# A helical minibinder for fructose-1,6-bisphosphatase

The target was the class 1 fructose-1,6-bisphosphatase of Methanocorpusculum labreanum: MRGSVFGFVPSFRIRFFASSTHIIDTMKTLQEYLSASHAPEDLGKIIMMIADQAGPIRSAFISNQNYAGSTNSSGEDQAEMDTWADTRITSVLQESGLVRSIASEEQEDITEMSPSAKYSVVMDPLDGSSLIKVNLTVGTIVGIYEGDVLQAGNKLRAAFYMLYGPLTTLTISLGNGVSIFAMNEEGTYVLLKENVRIPEGTLCGSGGLRPEWTEKHIQYMNAIECEGGKNRYSGSFVADFHQILEYGGVYAYPATKKSASGKLRLVFEINPIGFLAVQAGGAVSNGESSTLEIVPTKVHQRTPVYVGSKGMIAKIEAIR

The starting binder had 63 residues: GRAEEIAERLEGLRRILVMNVKKAIRKYKEEGEGDDAAFAHLIREIKMLFRLYVEAVERLLAQ

A model of the two together, with the target as the first chain:
């Protein structure tokens, strides 16, 4: 006789206990992950303070578009959200006293904060922000250094990004591999995947206009397409990279005939994402060699980028 | 001390506000001066920056 003790428990008990046991055993929070990874206290606090801005940022998408009464100011709305996200995160970090300096894609210069603090932050507060008006996925990209911000990407102490899609996810490395968290209904980041590895694969996406691509890049993209590579370019670097973590492949924003340095920023975009790619067993390159070895000389320095599966990066580097 | 730390953090928040307001005004002067829509955008941006500043001060003082 199934016990009347389990009257409201049967499938619910297995699922309820499995959910409760599963939560205890497999639903590690971001804060628990940072503790278990022995993140220094200040580093862990900085990560949590930025991670906690995802909710406010998502809420601001609605406030800035729907309730302002604006009928069609999509370019101005984009600029306001960029400034909003940048100012919100910068202010939170300034309030903490834990950050030495910050370099932001939205600011011309490095912002000095607490000179005695150990850590500095580089960020792209709202990557892909031109896509907000069409309700496509955007994110926040973050790198953390010990000391100053103008260091090579292979010196990053931590890198992570928040992705604002169907789920709010956070993808992170402290130099110990890559883990993915998702925000639950309570606003807590819980572990979805650990030890994330970029598989080999053929998803591809390239920025720039095809008529302006170099011959090297055209040859590369044609080869992938001839092998049946699927085009997965959204215009959001962070969202396109997130697909590559799962399926493998390559994201590119190449040198073009009009711009030998490409479009993406080394400090705010390429280095944090490239660090994550390498930590997941992939690679990041300017087409010749790793971008993580480049020491930036300017905050807004650009470089061409290819990031993804190790085999896909080897292929572009093998083309003359 | 504690009061000095709060004062330093408040000063940092004020610098962030001023920096961003100056940047918004400079952009309007360079790209939009004389355009009513650009001016309306500048005013909205300044209002947004002040709201963010007040919220940041409130968070700091609630610590």
């Amino acid at each position: 006789m199934r016990g009347s003790v389990f009257g409201f428990v049967p499938s619910f008990r297995i699922r309820f206990f499995a959910s409760s046991t599963h939560i205890i055993d497999t639903m590690k929070t971001l804060q628990e992950y940072l503790s278990a990874s022995h993140a220094p206290e200040d580093l862990g606090k900085i990560i949590m303070m930025i991670a906690d801005q995802a909710g406010p940022i998502r809420s601001a998408f609605i406030s800035n578009q729907n309730y302002a009464g604006s009928t069609n100011s999509s370019g101005e709305d984009q600029a306001e959200m960029d400034t909003w996200a940048d100012t919100r995160i910068t202010s939170v970090l300034q309030e903490s006293g834990l950050v030495r300096s910050i370099a932001s894609e939205e600011q011309e210069d490095i912002t000095e904060m607490s000179p005695s603090a150990k850590y500095s932050v580089v960020m792209d507060p709202l990557d892909g922000s031109s896509l907000i008006k069409v309700n496509l996925t955007v994110g926040t990209i973050v790198g953390i250094y010990e000391g100053d911000v103008l260091q090579a990407g292979n010196k990053l102490r931590a890198a992570f990004y928040m992705l604002y899609g169907p789920l709010t996810t956070l993808t992170i490395s402290l130099g110990n591999g890559v883990s993915i968290f998702a925000m639950n209904e309570e606003g807590t980041y819980v572990l979805l995947k650990e030890n994330v590895r970029i598989p080999e694969g053929t998803l591809c996406g390239s920025g720039g206009l095809r008529p302006e691509w170099t011959e090297k890049h055209i040859q590369y993209m044609n080869a992938i397409e001839c092998e049946g590579g699927k085009n997965r370019y959204s215009g959001s670097f962070v969202a396109d990279f997130h697909q590559i973590l799962e399926y493998g492949g390559v994201y590119a924003y190449p040198a073009t005939k009009k711009s030998a340095s490409g479009k993406l920023r080394l400090v705010f975009e390429i280095n944090p994402i490239g660090f994550l790619a390498v930590q997941a067993g992939g690679a990041v390159s300017n087409g010749e060699s790793s971008t993580l070895e480049i020491v930036p000389t300017k905050v807004h320095q650009r470089t061409p980028v290819y990031v993804g599966s190790k085999g896909m990066i080897a292929k572009i580097e093998a083309i003359r | 001390g504690r009061a000095e730390e709060i004062a330093e953090r408040l000063e940092g928040l004020r610098r962030i506000l001023v920096m961003n307001v100056k940047k918004a005004i400079r952009k309007y002067k360079e790209e939009g001066e004389g355009d009513d829509a650009a001016f309306a955008h500048l005013i909205r941006e300044i209002k947004m920056l002040f709201r963010l500043y007040v919220e940041a001060v409130e968070r700091l003082l609630a610590q």

The binder's two helices lay along a target helix running roughly from Glu76 to Ser96. This helix offered acidic residues at both ends, with Thr83, Trp84 and Thr87 between them. Binder helix 1 also reached a target loop at Glu106 and Gln107. All structures and binding outcomes here were computed predictions, not laboratory measurements. Each design was compared with its parent, the best design up to that point.

## The central helix and its flanks

The first design combined N20K and H41F, and predicted binding improved. The binder's Asn20 had hydrogen-bonded to target Thr87 and Gln107, whereas Lys20 lay against Thr87 and formed a salt bridge with Asp86. Lysine suits such a spot, with a hydrocarbon stem for packing and a charged tip for the acid. Binder Phe41 rested on target Glu76 and Glu80, as histidine had, and binder Arg26 gained a salt bridge to target Glu108. Neither change could be credited alone, and both were carried forward.

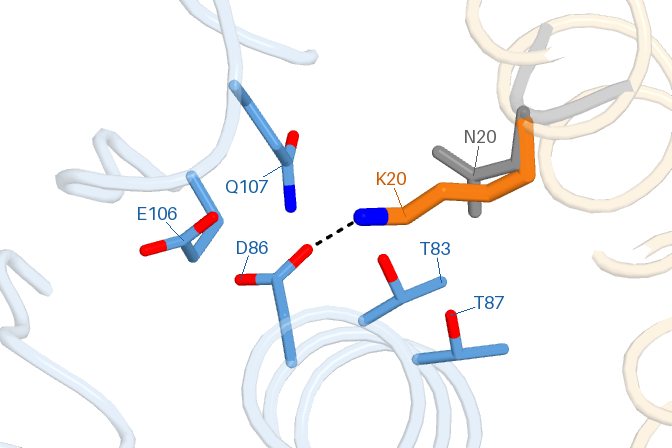
N20K near target Asp86, Thr87 and Gln107, with the old side chain gray, the new one orange and target residues blue. Throughout, dashed lines are the polar contacts of just the one model drawn; some don't hold up in repeat predictions, and the text doesn't count them.

With E8I and M48Y, the next design ranked far worse and was discarded. Binder Glu8 had only grazed target Gln94, but Met48 had nestled against target Glu80, Thr83 and Trp84. The new complex could not be modelled reliably, so a poor fit of the rigid tyrosine ring was only an inference.

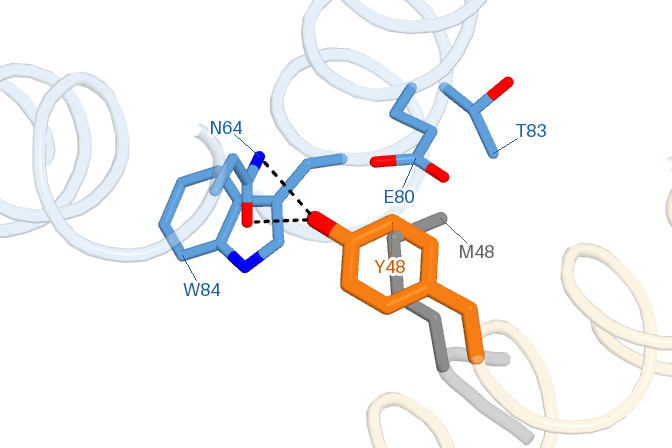
M48Y beside target Asn64, Glu80, Thr83 and Trp84.

Pairing R26H with M48V reduced predicted binding. In the binder, His26 lost the salt bridge to target Glu108, and Val48 kept just a slight contact with target Trp84. Both replacements were shorter and probably lacked the reach of the originals, which stayed in the parent.

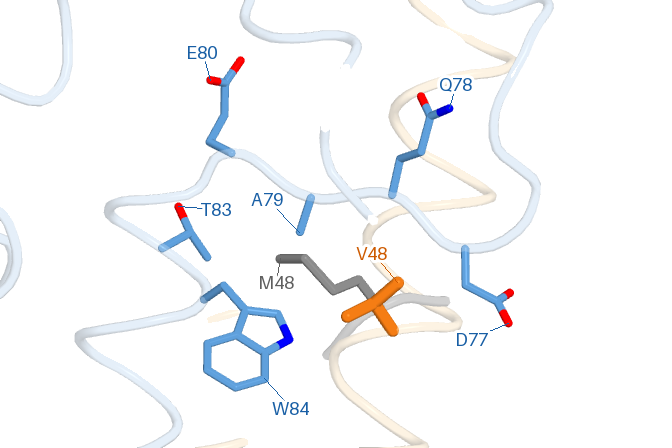
M48V with target Glu80, Thr83 and Trp84.

## The acidic ends of the target helix

The changes A56S and R59N left predicted binding essentially unchanged. Binder Arg59 had formed a salt bridge with target Glu95 while sitting near the like charge of target Arg88. Asn59 hardly reached Glu95, but Ser56 hydrogen-bonded to it, and binder Glu55 paired with Arg88. Gains and losses may have cancelled, and the parent was retained.

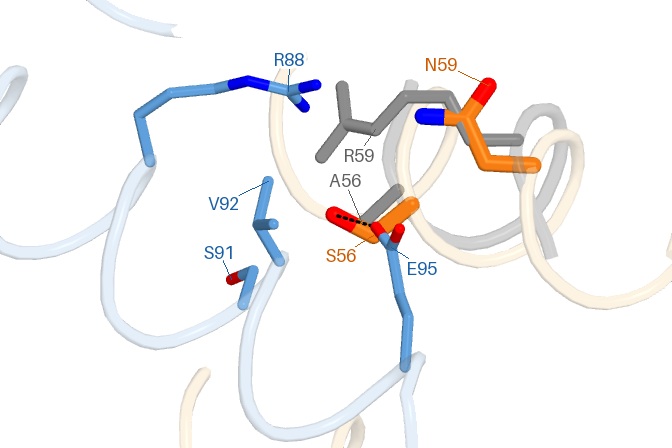
R59N and A56S near target Arg88, Ser91 and Glu95.

Together, E33P and E45M were predicted to stabilize the complex. Binder position 33, in a loop, made no lasting target contact in either form. Binder Glu45 had hydrogen-bonded to target Thr83, while Met45 packed against both Thr83 and Glu80. Replacing an acid with a neutral chain beside a target acid plausibly helped, although proline may also have stiffened the loop. Both changes entered the parent.

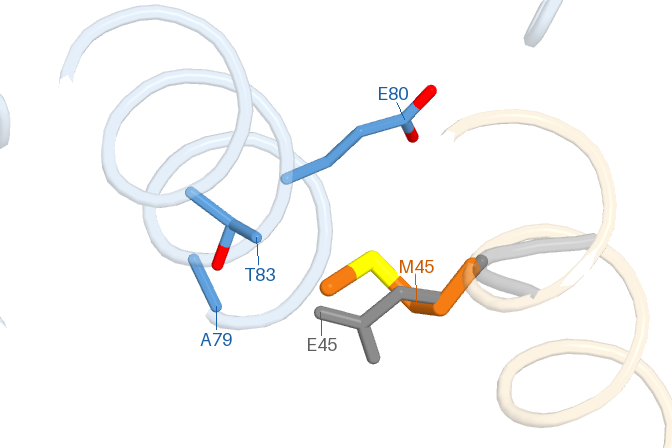
E45M beside target Ala79, Glu80 and Thr83.

## The face of binder helix 1

A design carrying I16M and E55M ranked far worse than this new parent. Binder Ile16 had rested on target Thr90 and Gln94, and Met16 shifted to Thr90 and Ser91. Binder position 55 only brushed target Arg88 before and after. The loss of isoleucine's branched shape, or of a negative charge near Arg88, may have mattered, but the contacts did not explain so large a drop.

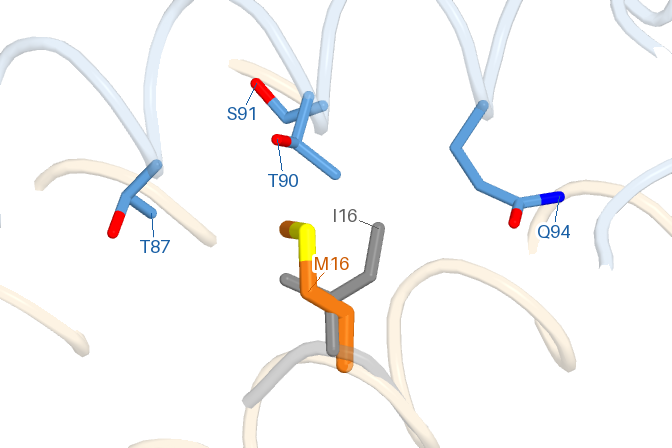
I16M among target Thr87, Thr90, Ser91 and Gln94.

M19L with R51Y was predicted to impair binding, and neither was kept. The binder's Met19 had touched target Gln107, a contact that the shorter leucine did not maintain. Binder position 51 had no steady partner as either residue, so the lost packing was the more visible explanation.

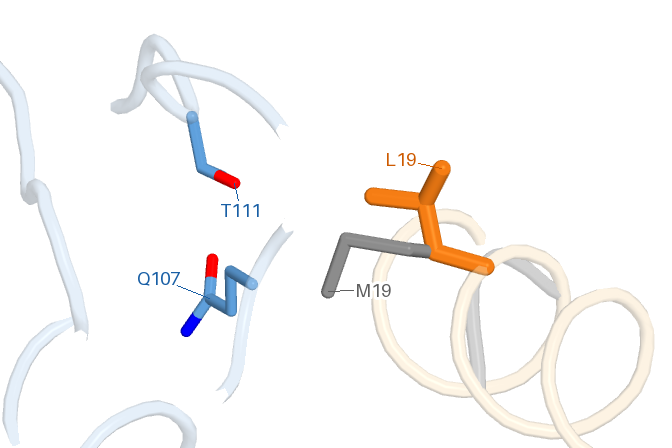
M19L near target Gln107 and Thr111.

## The surface around target Glu80 and Trp84

Introducing M48R and Q63R greatly reduced predicted binding. Binder Arg48 still met target Trp84 and hydrogen-bonded to Asn64, but gave up methionine's packing on Glu80 and Thr83. At the binder's terminus, Arg63 turned a faint contact with target Glu95 into a salt bridge and a backbone hydrogen bond. The added polar contacts apparently could not repay the disturbed central packing, and the parent stood.

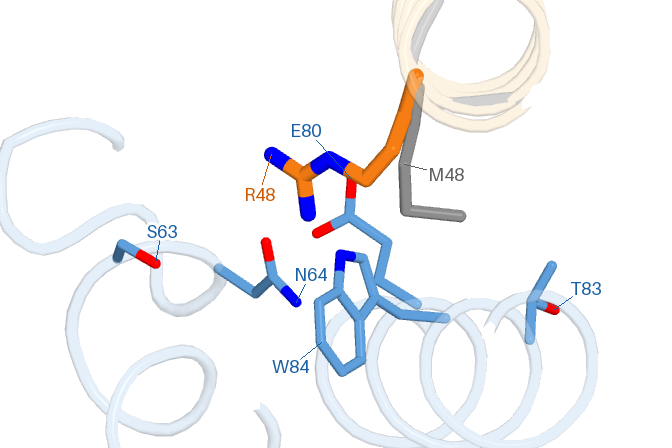
M48R with target Asn64, Glu80, Thr83 and Trp84.

The design with R44F and L60F ranked far worse and was set aside. Binder Arg44 had formed a salt bridge with target Glu80 and a hydrogen bond to the backbone of Asn64, while binder Leu60 had scarcely met target Glu95. No dependable arrangement emerged for the new complex. A phenyl ring can make neither of arginine's polar interactions, which offered one possible cause.

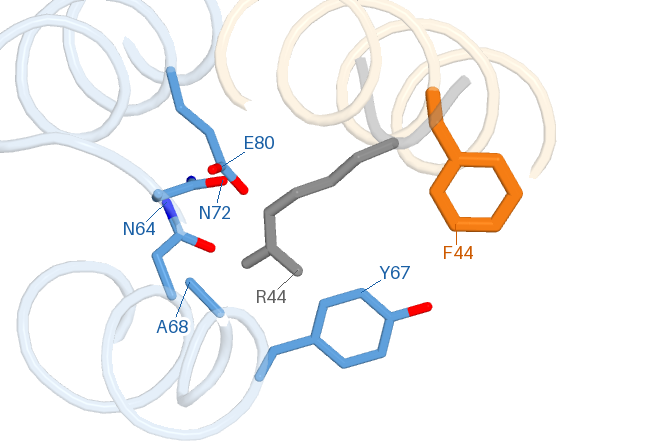
R44F laid onto the parent's pose, near target Asn64, Asn72 and Glu80.

After R9Q and R44K, predicted binding was about the same. Binder Lys44 preserved the salt bridge to target Glu80, though not the bond to Asn64. Binder Gln9 replaced arginine's hydrogen bonds to the backbone of target Glu95 and Ser96 with one to Gln94. This suggested that charge at position 44 mattered more than those backbone bonds. Neither change was adopted.

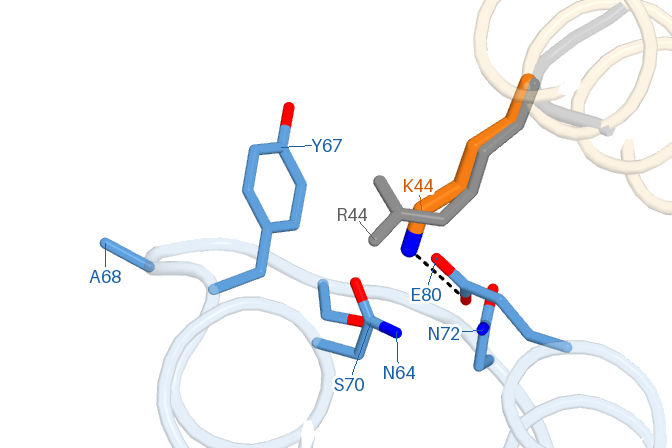
R44K near target Asn64, Asn72 and Glu80.

The combination of E5Q, G32S, D36P and L52M was predicted to improve binding, and all four were carried forward. Only position 52 steadily touched the target. Leucine there had packed against target Trp84 and Thr87, and the longer, flexible methionine extended this to Arg88. The wider packing may have helped, but the other changes could have acted through the binder's own fold.

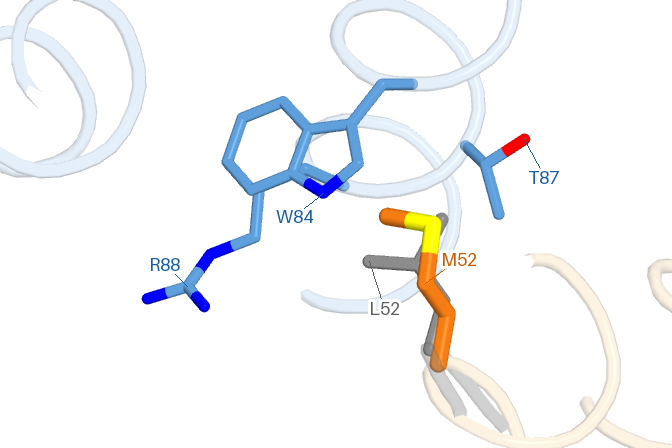
L52M against target Trp84, Thr87 and Arg88.

## The charged rim and neighboring packing

A design bearing K23I, F41M, R44K and R59K ranked worse than the updated parent. Binder Ile23 lost lysine's salt bridge and backbone hydrogen bond to target Glu106. Met41 touched target Glu76 but no longer Asn72 or Glu80. The binder's Lys44 and Lys59 kept their charge yet lacked the salt bridges to target Glu80 and Glu95. A new pairing of binder Lys27 with Glu106 seemed insufficient to offset these scattered losses.

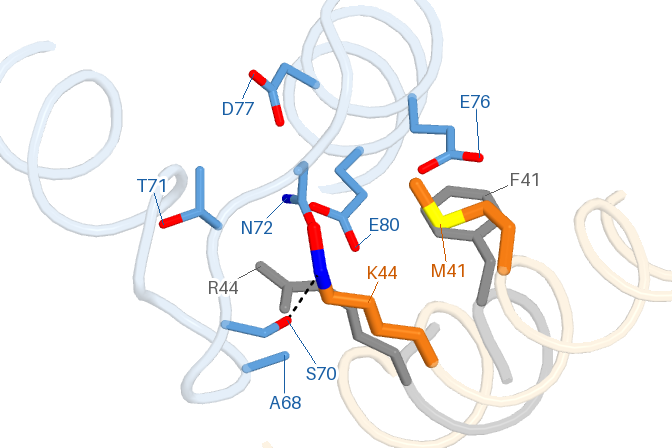
R44K and F41M beside target Asn72, Glu76 and Glu80.

I16G and R59A were predicted to destabilize the complex severely and were not kept. Binder Gly16 lost the packing on target Thr90 and Gln94, and Ala59 lost the salt bridge to target Glu95. Glycine also tends to weaken helices. Since removing Arg59 had been tolerated alongside A56S, position 16 was the likelier cause, though it was not tested alone.

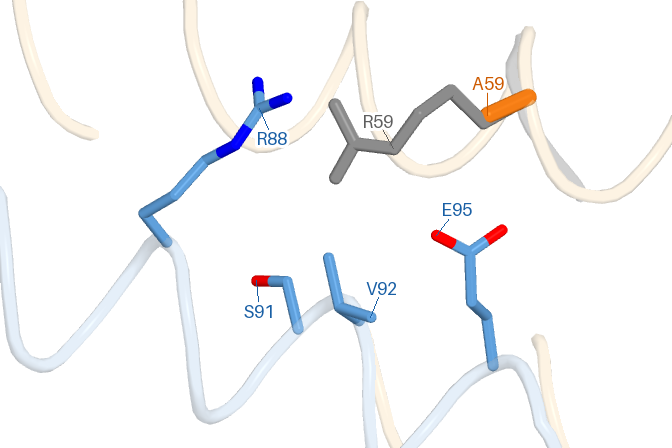
R59A near target Arg88, Ser91 and Glu95.

With E8D, R26M, A56S and R59L, predicted binding was reduced. Binder Met26 and Leu59 gave up the salt bridges to target Glu108 and Glu95, respectively, while binder position 8 remained peripheral. This time Ser56 formed no hydrogen bond to Glu95, so the lost charge pairs may have gone uncompensated.

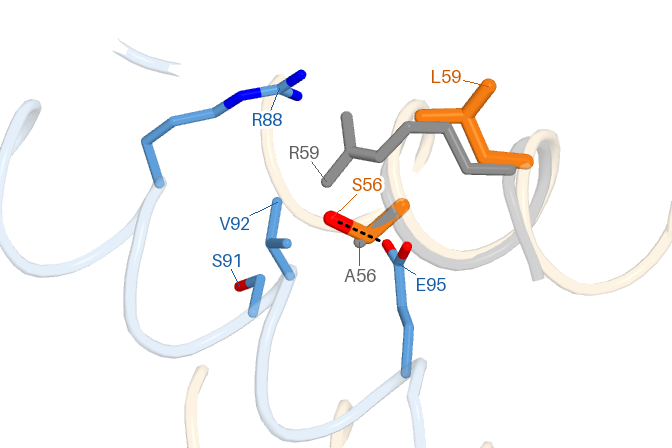
R59L and A56S near target Arg88, Ser91 and Glu95.

## The interface as a whole

The best design carried E5Q, N20K, G32S, E33P, D36P, H41F, E45M and L52M. It ranked far better than the starting binder, and its interface was predicted with confidence.

Its sequence was: GRAEQIAERLEGLRRILVMKVKKAIRKYKEESPGDPAAFAFLIRMIKMLFRMYVEAVERLLAQ

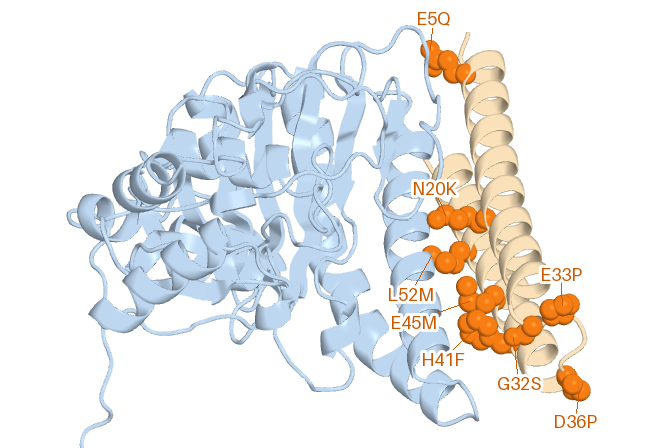
The whole final complex, with the target pale blue, the binder pale orange and side chains that differ from the start as orange spheres.

The predictions favored a nonpolar center, with flexible methionines at binder positions 45, 48 and 52 joining Leu49 to cover the target from Glu80 to Arg88. Binder Phe41 laid an aromatic ring over target Asn72, Glu76 and Glu80. On helix 1, Leu13 and Ile16 supplied aliphatic packing around target Gln94, and Met19 reached target Gln107.

Around this center, the predictions favored long, positive side chains: binder Lys20, Lys23, Arg26, Arg44 and Arg59 paired with target Asp86, Glu106, Glu108, Glu80 and Glu95, respectively. Because changes always came in groups, individual assignments remained inferences. Within that limit, the predictions argued against removing several salt bridges at once, placing an aromatic residue at 44, exchanging Ile16 for glycine or methionine, or replacing Met48 with a short, aromatic or charged side chain.